The target was acyl carrier protein from Pseudomonadota, the small protein that carries growing chains during fatty acid synthesis. Its site was a mostly helical surface, with a hydrophobic patch bordered by acidic residues.

The target's sequence was: MKAEQSEVVKIIHDANTQIDFDKLSPEIYLRDIGADSLDMMTILLGLQDKYGIEIPDEAVEKLNSVAAICDFINNT

The binder was a nanobody, numbered sequentially rather than by an antibody scheme, and it began as: QVQLVESGGGLVQAGGSLRLSCAASGRTFSINAMGWFRQAQGKEREFVATIRLSDGSTYYTNSVKGRFTISRDDATNTVYLQMNSLKPEDTAIYYCAAARKSRLLYLFRVNFYDYWGQGTQVTVSS

In silico complex, binder last:
């Protein structure tokens, strides 16, 4: 299953986050543009549902940008 | 079979403090996370704070960060919620909850928790 960056961005948008989307780029840390811990958990649960994947607890802190998320999904 | 009993609720003026306690009994060795949820009149039950018992890590909803502290006493199977700088919008029934699993992504979800207390009322007057 392959994730595109645009698909991941859509999930972030749909999670009702207060992210500044004008500053969003693949490498930027989502927490640096407005995501809090609850936002991040909501986003990552949405990714589990869309791609049918299981995100282990030890991976959660590493999934901090659109690029990191895509890399994780595409290497799972 | 786990029973949770909350205590420490009451009426307090804005700016005041309360400490909630949740004592767990029964098969407590099977619990891996404990937390607090609250339900205001006319609203759905919402996440407040949780502690993972495996590593002691804590998580809070954004509106209570810096004001509320969750902690545990391993010797007595008791979890506490220290609530400082209370506001009228903190008024709610506070529920203790416990889960057999401690999956990080689910700790804020009501449906993740297997055991619930009866609730204790916290009322913050202006």
């Amino acid at each position: 299953m392959k994730a595109e960056q645009s698909e991941v961005v859509k999930i972030i948008h749909d999670a009702n986050t207060q992210i500044d989307f004008d500053k969003l780029s693949p490498e930027i840390y989502l927490r640096d543009i407005g995501a809090d811990s609850l936002d991040m958990m909501t986003i990552l649960l949405g990714l589990q549902d869309k791609y049918g994947i299981e995100i282990p607890d030890e991976a959660v802190e590493k999934l901090n940008s659109v690029a990191a998320i895509c890399d994780f999904i595409n290497n799972t | 079979q786990v029973q949770l009993v909350e205590s420490g609720g009451g009426l307090v003026q804005a700016g005041g403090s309360l400490r909630l306690s949740c004592a767990a009994s029964g098969r407590t060795f099977s619990i891996n996370a404990m937390g607090w949820f609250r339900q205001a009149q006319g609203k759905e039950r919402e996440f407040v704070a949780t502690i993972r018992l495996s590593d002691g890590s804590t998580y809070y909803t954004n509106s209570v960060k810096g004001r509320f502290t969750i902690s545990r006493d391993d010797a007595t199977n008791t979890v506490y919620l220290q609530m400082n700088s209370l506001k009228p919008e903190d008024t709610a029934i506070y529920y203790c909850a416990a889960a057999r699993k401690s999956r990080l992504l689910y700790l804020f979800r009501v449906n993740f928790y297997d055991y619930w207390g009866q609730g204790t009322q916290v009322t913050v007057s202006s």

Every structure and outcome here was computed, and none was measured. Each round altered the parent, meaning the best design so far. Substituted residues always belonged to the nanobody, and the residues they touched to the target.

Round one made L104Q/Y106W/F108Y in CDR3. Leu104 had rested against Met41, Asp57 and Val60, its backbone hydrogen-bonding to Asp57. Tyr106 had touched Leu45 and hydrogen-bonded to Gln48, while Phe108 had covered Leu38, Met41 and Leu45. Predicted affinity fell sharply, and no reliable pose emerged. Added polarity and bulk may have suited the hydrophobic patch poorly.

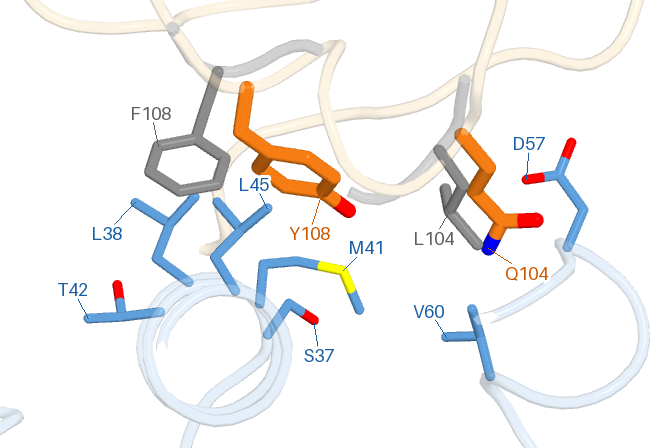
F108Y and L104Q near target Leu38, Met41 and Asp57, with old side chains gray, new ones orange and target residues blue. Each close-up shows one of several predicted models, with close polar atoms joined by dashes; the text goes by what most predictions agree on, which may be fewer bonds.

Round two tried N32Y/R103L/F108L. Asn32, in CDR1, had no stable contact, and Phe108 lay on the patch. Arg103 formed salt bridges with Glu54 and Asp57 and a hydrogen bond to the Ile55 backbone. The variant badly underperformed in silico. With no dependable complex to inspect, the cause was unclear, though leucine at 103 offered that polar edge no hydrogen-bonding side chain.

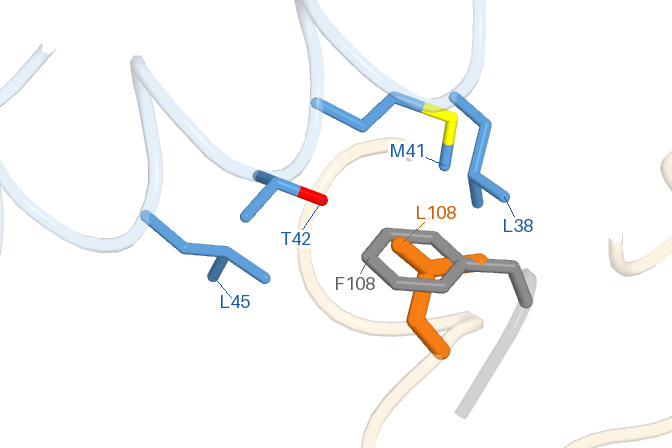
F108L beside target Leu38, Met41 and Leu45.

Next came R103K/L104W/L105V, replacing the bridging Arg103, its neighbor Leu104, and Leu105, which nestled among Met41, Leu44, Leu45, Ile55 and Val60. This was a far poorer predicted binder, with no convincing placement. Valine may have been too short to fill leucine's place, or tryptophan too bulky next door.

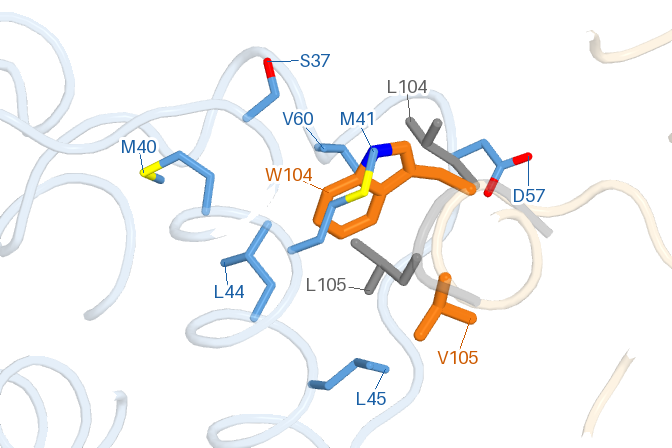
L104W and L105V laid onto the parent's pose, near target Met41, Leu44 and Val60.

In round four, L105I/Y106N/R109A changed Leu105 in the patch, Tyr106 beside Leu45 and Gln48, and Arg109, which leaned on Leu45. It ranked much worse, and its pose was uncertain. All three had touched target Leu45, so reshaping or shortening them together plausibly left it poorly covered.

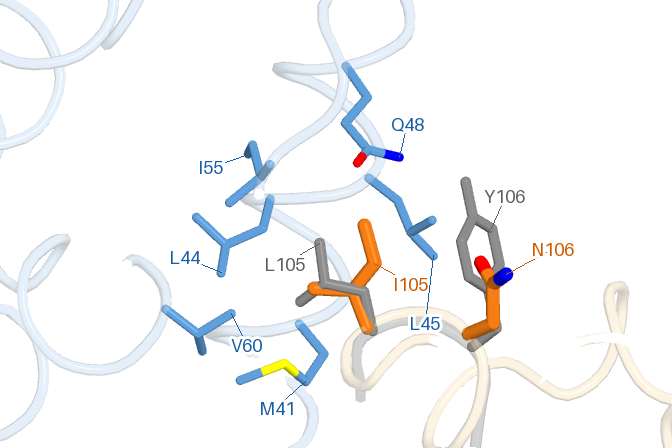
L105I and Y106N around target Leu44, Leu45 and Gln48.

Round five brought Y59W/S102V/R109K. Tyr59, in CDR2, lay against Met41, Ser102 grazed Asp57, and Arg109 met Leu45. The set was predicted to be neutral, so the parent stayed. Trp59 still met Met41 and Val102 still grazed Asp57, while Lys109 only brushed Leu45 and the binder's Arg52 lost its salt bridge to Asp57. These peripheral positions appeared fairly tolerant.

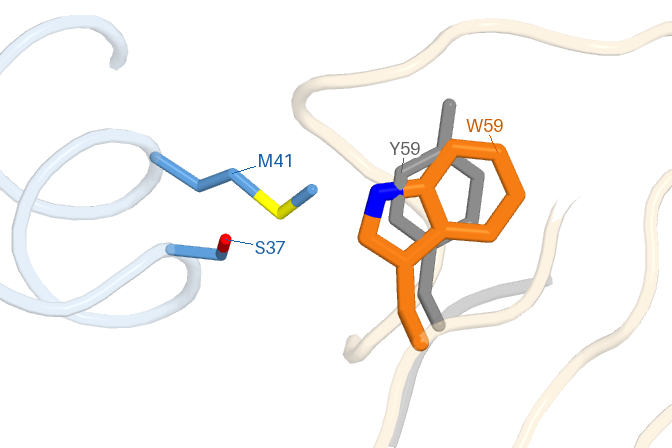
Y59W next to target Ser37 and Met41.

Round six introduced A99S/R103N/L104R. Ala99 had no lasting contact, Arg103 paired with Glu54 and Asp57, and Leu104 touched Met41, Asp57 and Val60. Predicted affinity rose, and this became the parent. Asn103 gave up the salt bridges but still hydrogen-bonded to the Ile55 backbone and rested on Asp57. Arg104 kept leucine's backbone hydrogen bond and its packing with Met41 and Val60, and added a salt bridge to Asp57. Ser99 stayed uninvolved, while the binder's Tyr59 reached Ser37 and its Leu107 reached Met41. Arginine probably suited 104 because its long stem could cover hydrophobic surface while its tip met the acid.

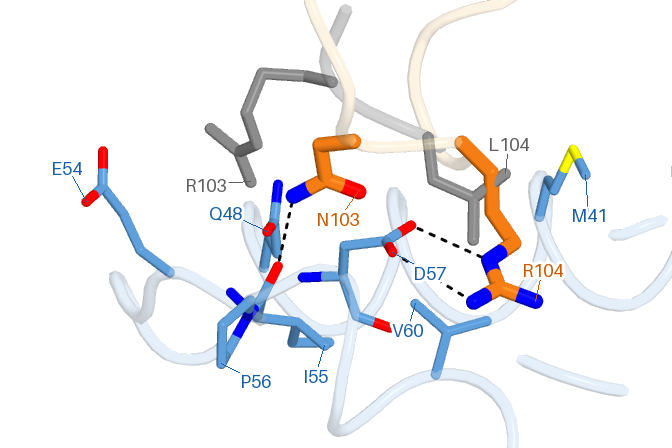
L104R and R103N near target Met41, Ile55, Asp57 and Val60.

Round seven applied N103W/L105F/Y106F to Asn103 at the Ile55 backbone, Leu105 in the patch and Tyr106 at Gln48. The combination was predicted to be strongly deleterious and yielded no trustworthy pose. Larger rings may have crowded the interface, and phenylalanine at 106 lacked tyrosine's hydrogen-bonding hydroxyl.

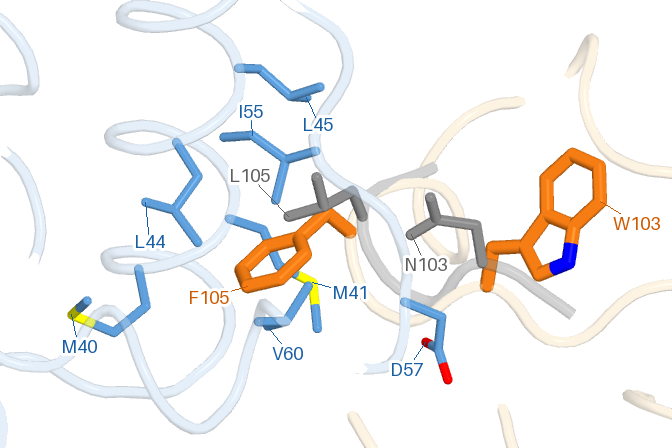
L105F and N103W laid onto the parent's pose, near target Met41, Leu44 and Ile55.

With S102D/F108G/R109K, round eight altered Ser102 and Arg109, which only skimmed Asp57 and Leu45 respectively, and Phe108, which covered Leu38, Met41 and Leu45. Predicted affinity dropped steeply, leaving the pose unresolved. Glycine removed a hydrophobic side chain entirely, and the new aspartate may have been repelled by target Asp57.

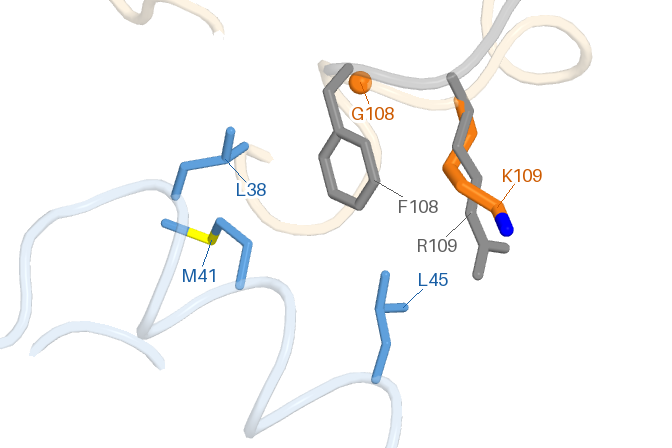
F108G and R109K by target Leu38, Met41 and Leu45.

Round nine made R104L/L105D/R109Q, replacing Arg104 at Asp57, Leu105 in the patch and Arg109 at the fringe of Leu45. It ranked far worse, without a credible complex. Asp105 was the likeliest culprit, since burying a charge among hydrophobic residues is costly.

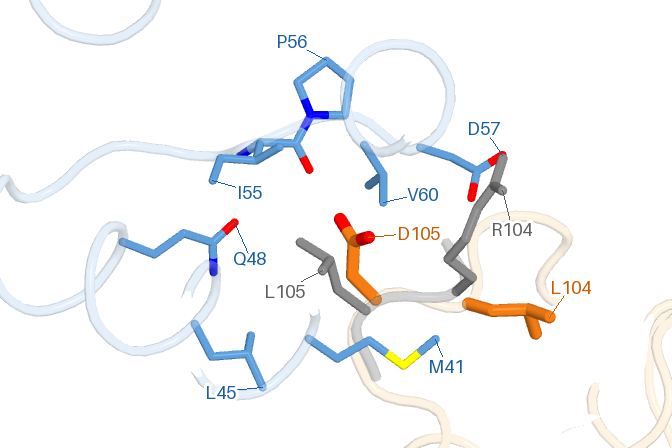
L105D and R104L laid onto the parent's pose, near target Met41, Leu45 and Asp57.

Round ten tested R52W/N103G/Y106V. Arg52, in CDR2, had a salt bridge to Asp57, and Asn103 and Tyr106 hydrogen-bonded to the Ile55 backbone and Gln48, respectively. This variant underperformed in silico. Trp52 merely rested on Asp57, Gly103 bonded to it through the backbone, and Val106 kept only Leu45. The binder's Arg104 lost its Asp57 bridge and Met41 contact, and its Lys65 lost a bridge to Asp36. New contacts from the binder's Ser57 and Tyr59 to target Glu61 apparently did not compensate.

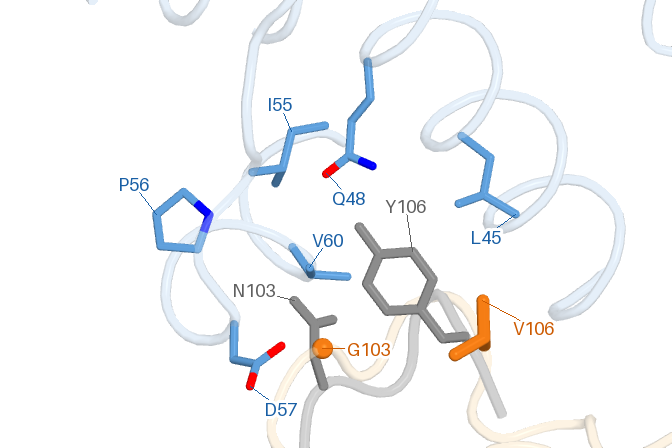
N103G and Y106V near target Leu45, Gln48, Ile55 and Asp57.

Then came R52K/Y59F/L107V, where Arg52 had paired with Asp57, Tyr59 had touched Ser37 and Met41, and Leu107 had touched Met41. The result was a poorer predicted binder. Lys52 preserved the salt bridge, but Phe59 kept only Met41 and Val107 lost steady contact, suggesting that thinner packing was responsible.

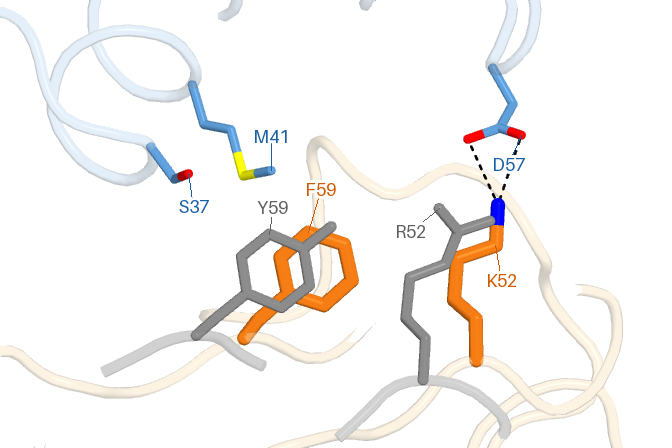
Y59F and R52K with target Ser37, Met41 and Asp57.

Round twelve, R52N/N103A/R104N, replaced Arg52 and Arg104, both bridged to Asp57, and Asn103, bonded to the Ile55 backbone. Predicted affinity fell a long way, and no pose could be trusted. Stripping the positive charges around target Asp57 was a plausible cause.

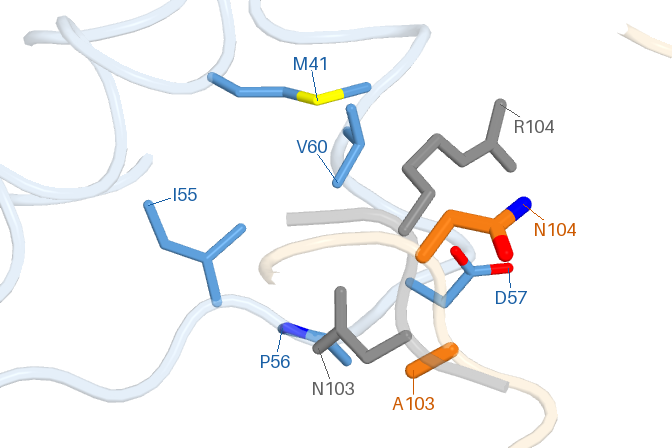
R104N and N103A laid onto the parent's pose, near target Ile55, Asp57 and Val60.

In round thirteen, N32D/N103M/R104L changed the uninvolved Asn32, along with Asn103 at Ile55 and Arg104 at Met41, Asp57 and Val60. The set was predicted to be deleterious. Asp32 stayed clear, Met103 only grazed Asp57, and Leu104 kept the packing and backbone bond without the salt bridge. The binder's Arg109 settled onto Leu45, but its Tyr59 left Ser37 and its Leu107 left Met41. The missing polar contacts probably mattered.

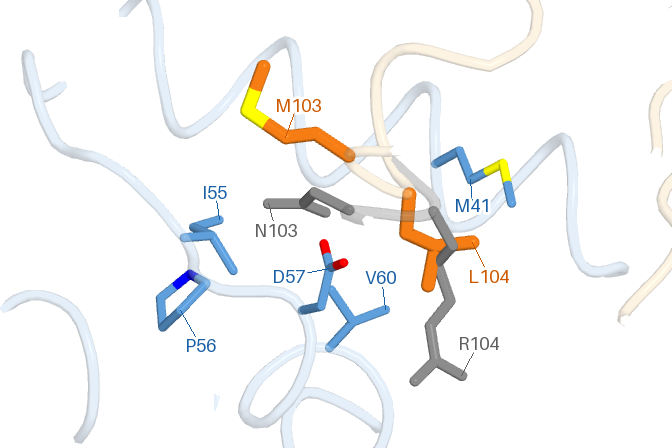
R104L and N103M near target Met41, Ile55 and Asp57.

Round fourteen used N103R/R104L/L107F, restoring the starting residues where Asn103 met Ile55 and Arg104 met Asp57, and replacing Leu107 at Met41. It ranked worse. Arg103 bridged Glu54 and Asp57 and hydrogen-bonded to Gln48 and the Ile55 backbone, and Leu104 packed as it originally had. However, Phe107 and the binder's Tyr59 lost their contacts, and its Asn62 touched Asp36 while its Lys65 bridge there vanished. Extra polar contacts at 103 seemingly could not offset the losses around target Met41.

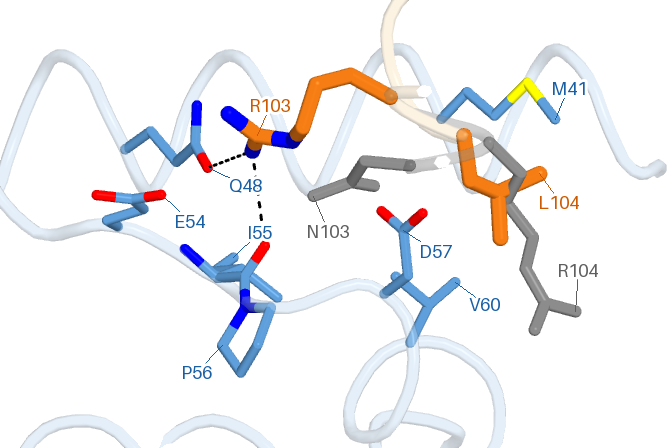
R104L and N103R among target Met41, Glu54, Ile55 and Asp57.

Round fifteen made R109K/F112Y in CDR3. Arg109 had only skimmed Leu45, and Phe112 had no stable contact. The pair outperformed the parent in silico and replaced it. Lys109 lay against Leu38 and hydrogen-bonded to Thr42, while Tyr112 covered Leu45. The binder's Leu105 gained Gln48 and its Phe108 gained Ser37, although Tyr59 and Lys65 disengaged. Lys109 had not made these contacts in round five, so the benefit may have depended on its neighbors.

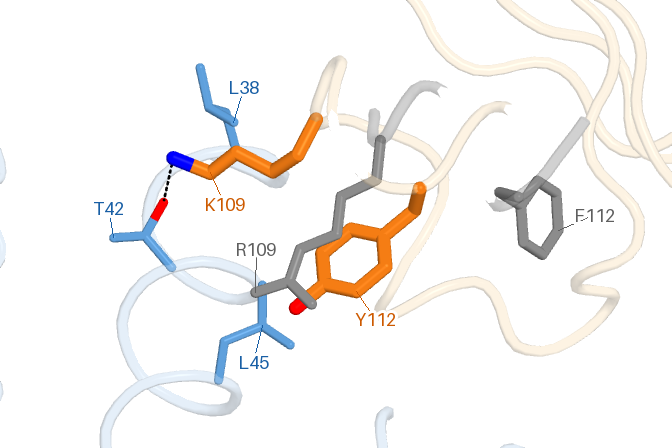
R109K and F112Y by target Leu38, Thr42 and Leu45.

Round sixteen tried N103Y/L105T. Asn103 had bonded to the Ile55 backbone, and Leu105 had sat among Met41, Leu44, Leu45 and Gln48. This was a much poorer predicted binder, with no settled pose. Threonine was probably too small and polar for the patch, though the bulky Tyr103 may have contributed.

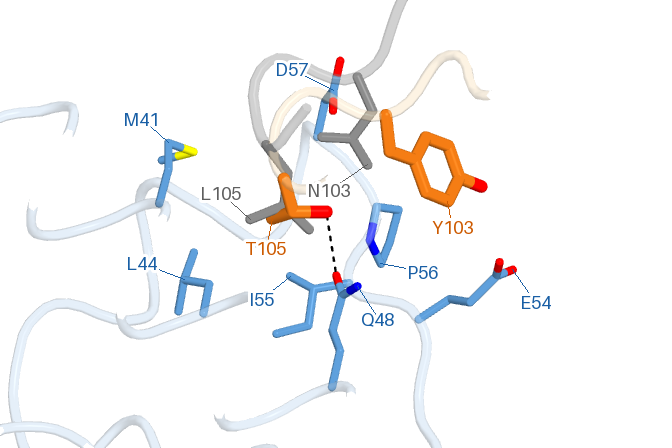
L105T and N103Y near target Met41, Leu44 and Ile55.

Round seventeen introduced Y59W/F108L/N111D. Tyr59 and Asn111 had no steady contacts, while Phe108 touched Ser37, Leu38 and Met41. The set was predicted to be beneficial and was kept. Leu108 retained Ser37 and Leu38, Trp59 just brushed Ser37, and Asp111 stayed clear. These contacts did not explain the gain, but they suggested that 108 needed no aromatic ring, despite round two.

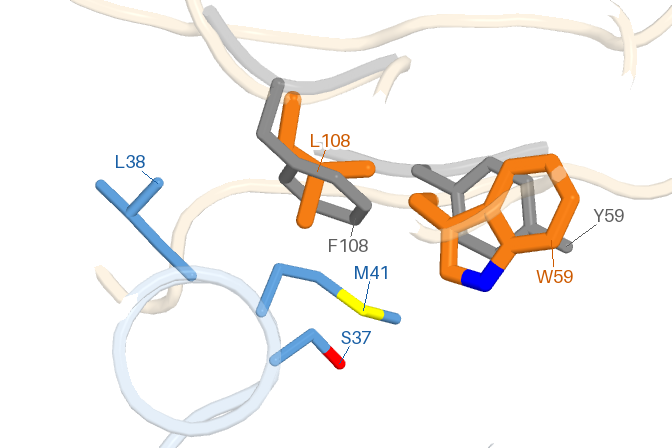
F108L and Y59W beside target Ser37, Leu38 and Met41.

That design was the best overall, ranking far better than the start with a confidently predicted interface. It carried A99S/R103N/L104R, R109K/F112Y and Y59W/F108L/N111D, and its sequence was: QVQLVESGGGLVQAGGSLRLSCAASGRTFSINAMGWFRQAQGKEREFVATIRLSDGSTWYTNSVKGRFTISRDDATNTVYLQMNSLKPEDTAIYYCAASRKSNRLYLLKVDYYDYWGQGTQVTVSS

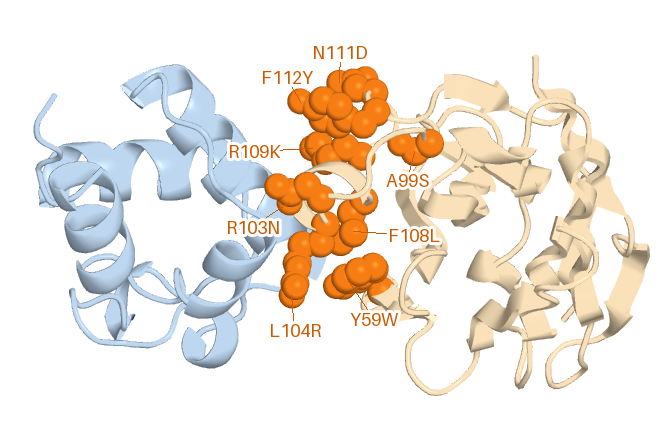
The final complex, with the target pale blue, the binder pale orange and side chains that differ from the start as orange spheres.

Although no substitution was tested alone, the predictions favored a hydrophobic center with polar partners around it. Leucine at binder position 105 sat against target Met41, Leu44 and Leu45, and every variant replacing it ranked far worse. Tyrosines at 106 and 112 covered Leu45, the former also bonding to Gln48, while a hydrophobic residue at 108 met Leu38 and lysine at 109 reached Thr42.

At the target's acidic edge, the predictions favored arginines at binder positions 52 and 104, both pairing with Asp57 and the latter finally with Glu61 too, and a compact asparagine at 103 for the Ile55 backbone. They disfavored combinations that reshaped or charged 105, emptied 108, put bulky rings at 103 or 104, or withdrew positive charge from around target Asp57.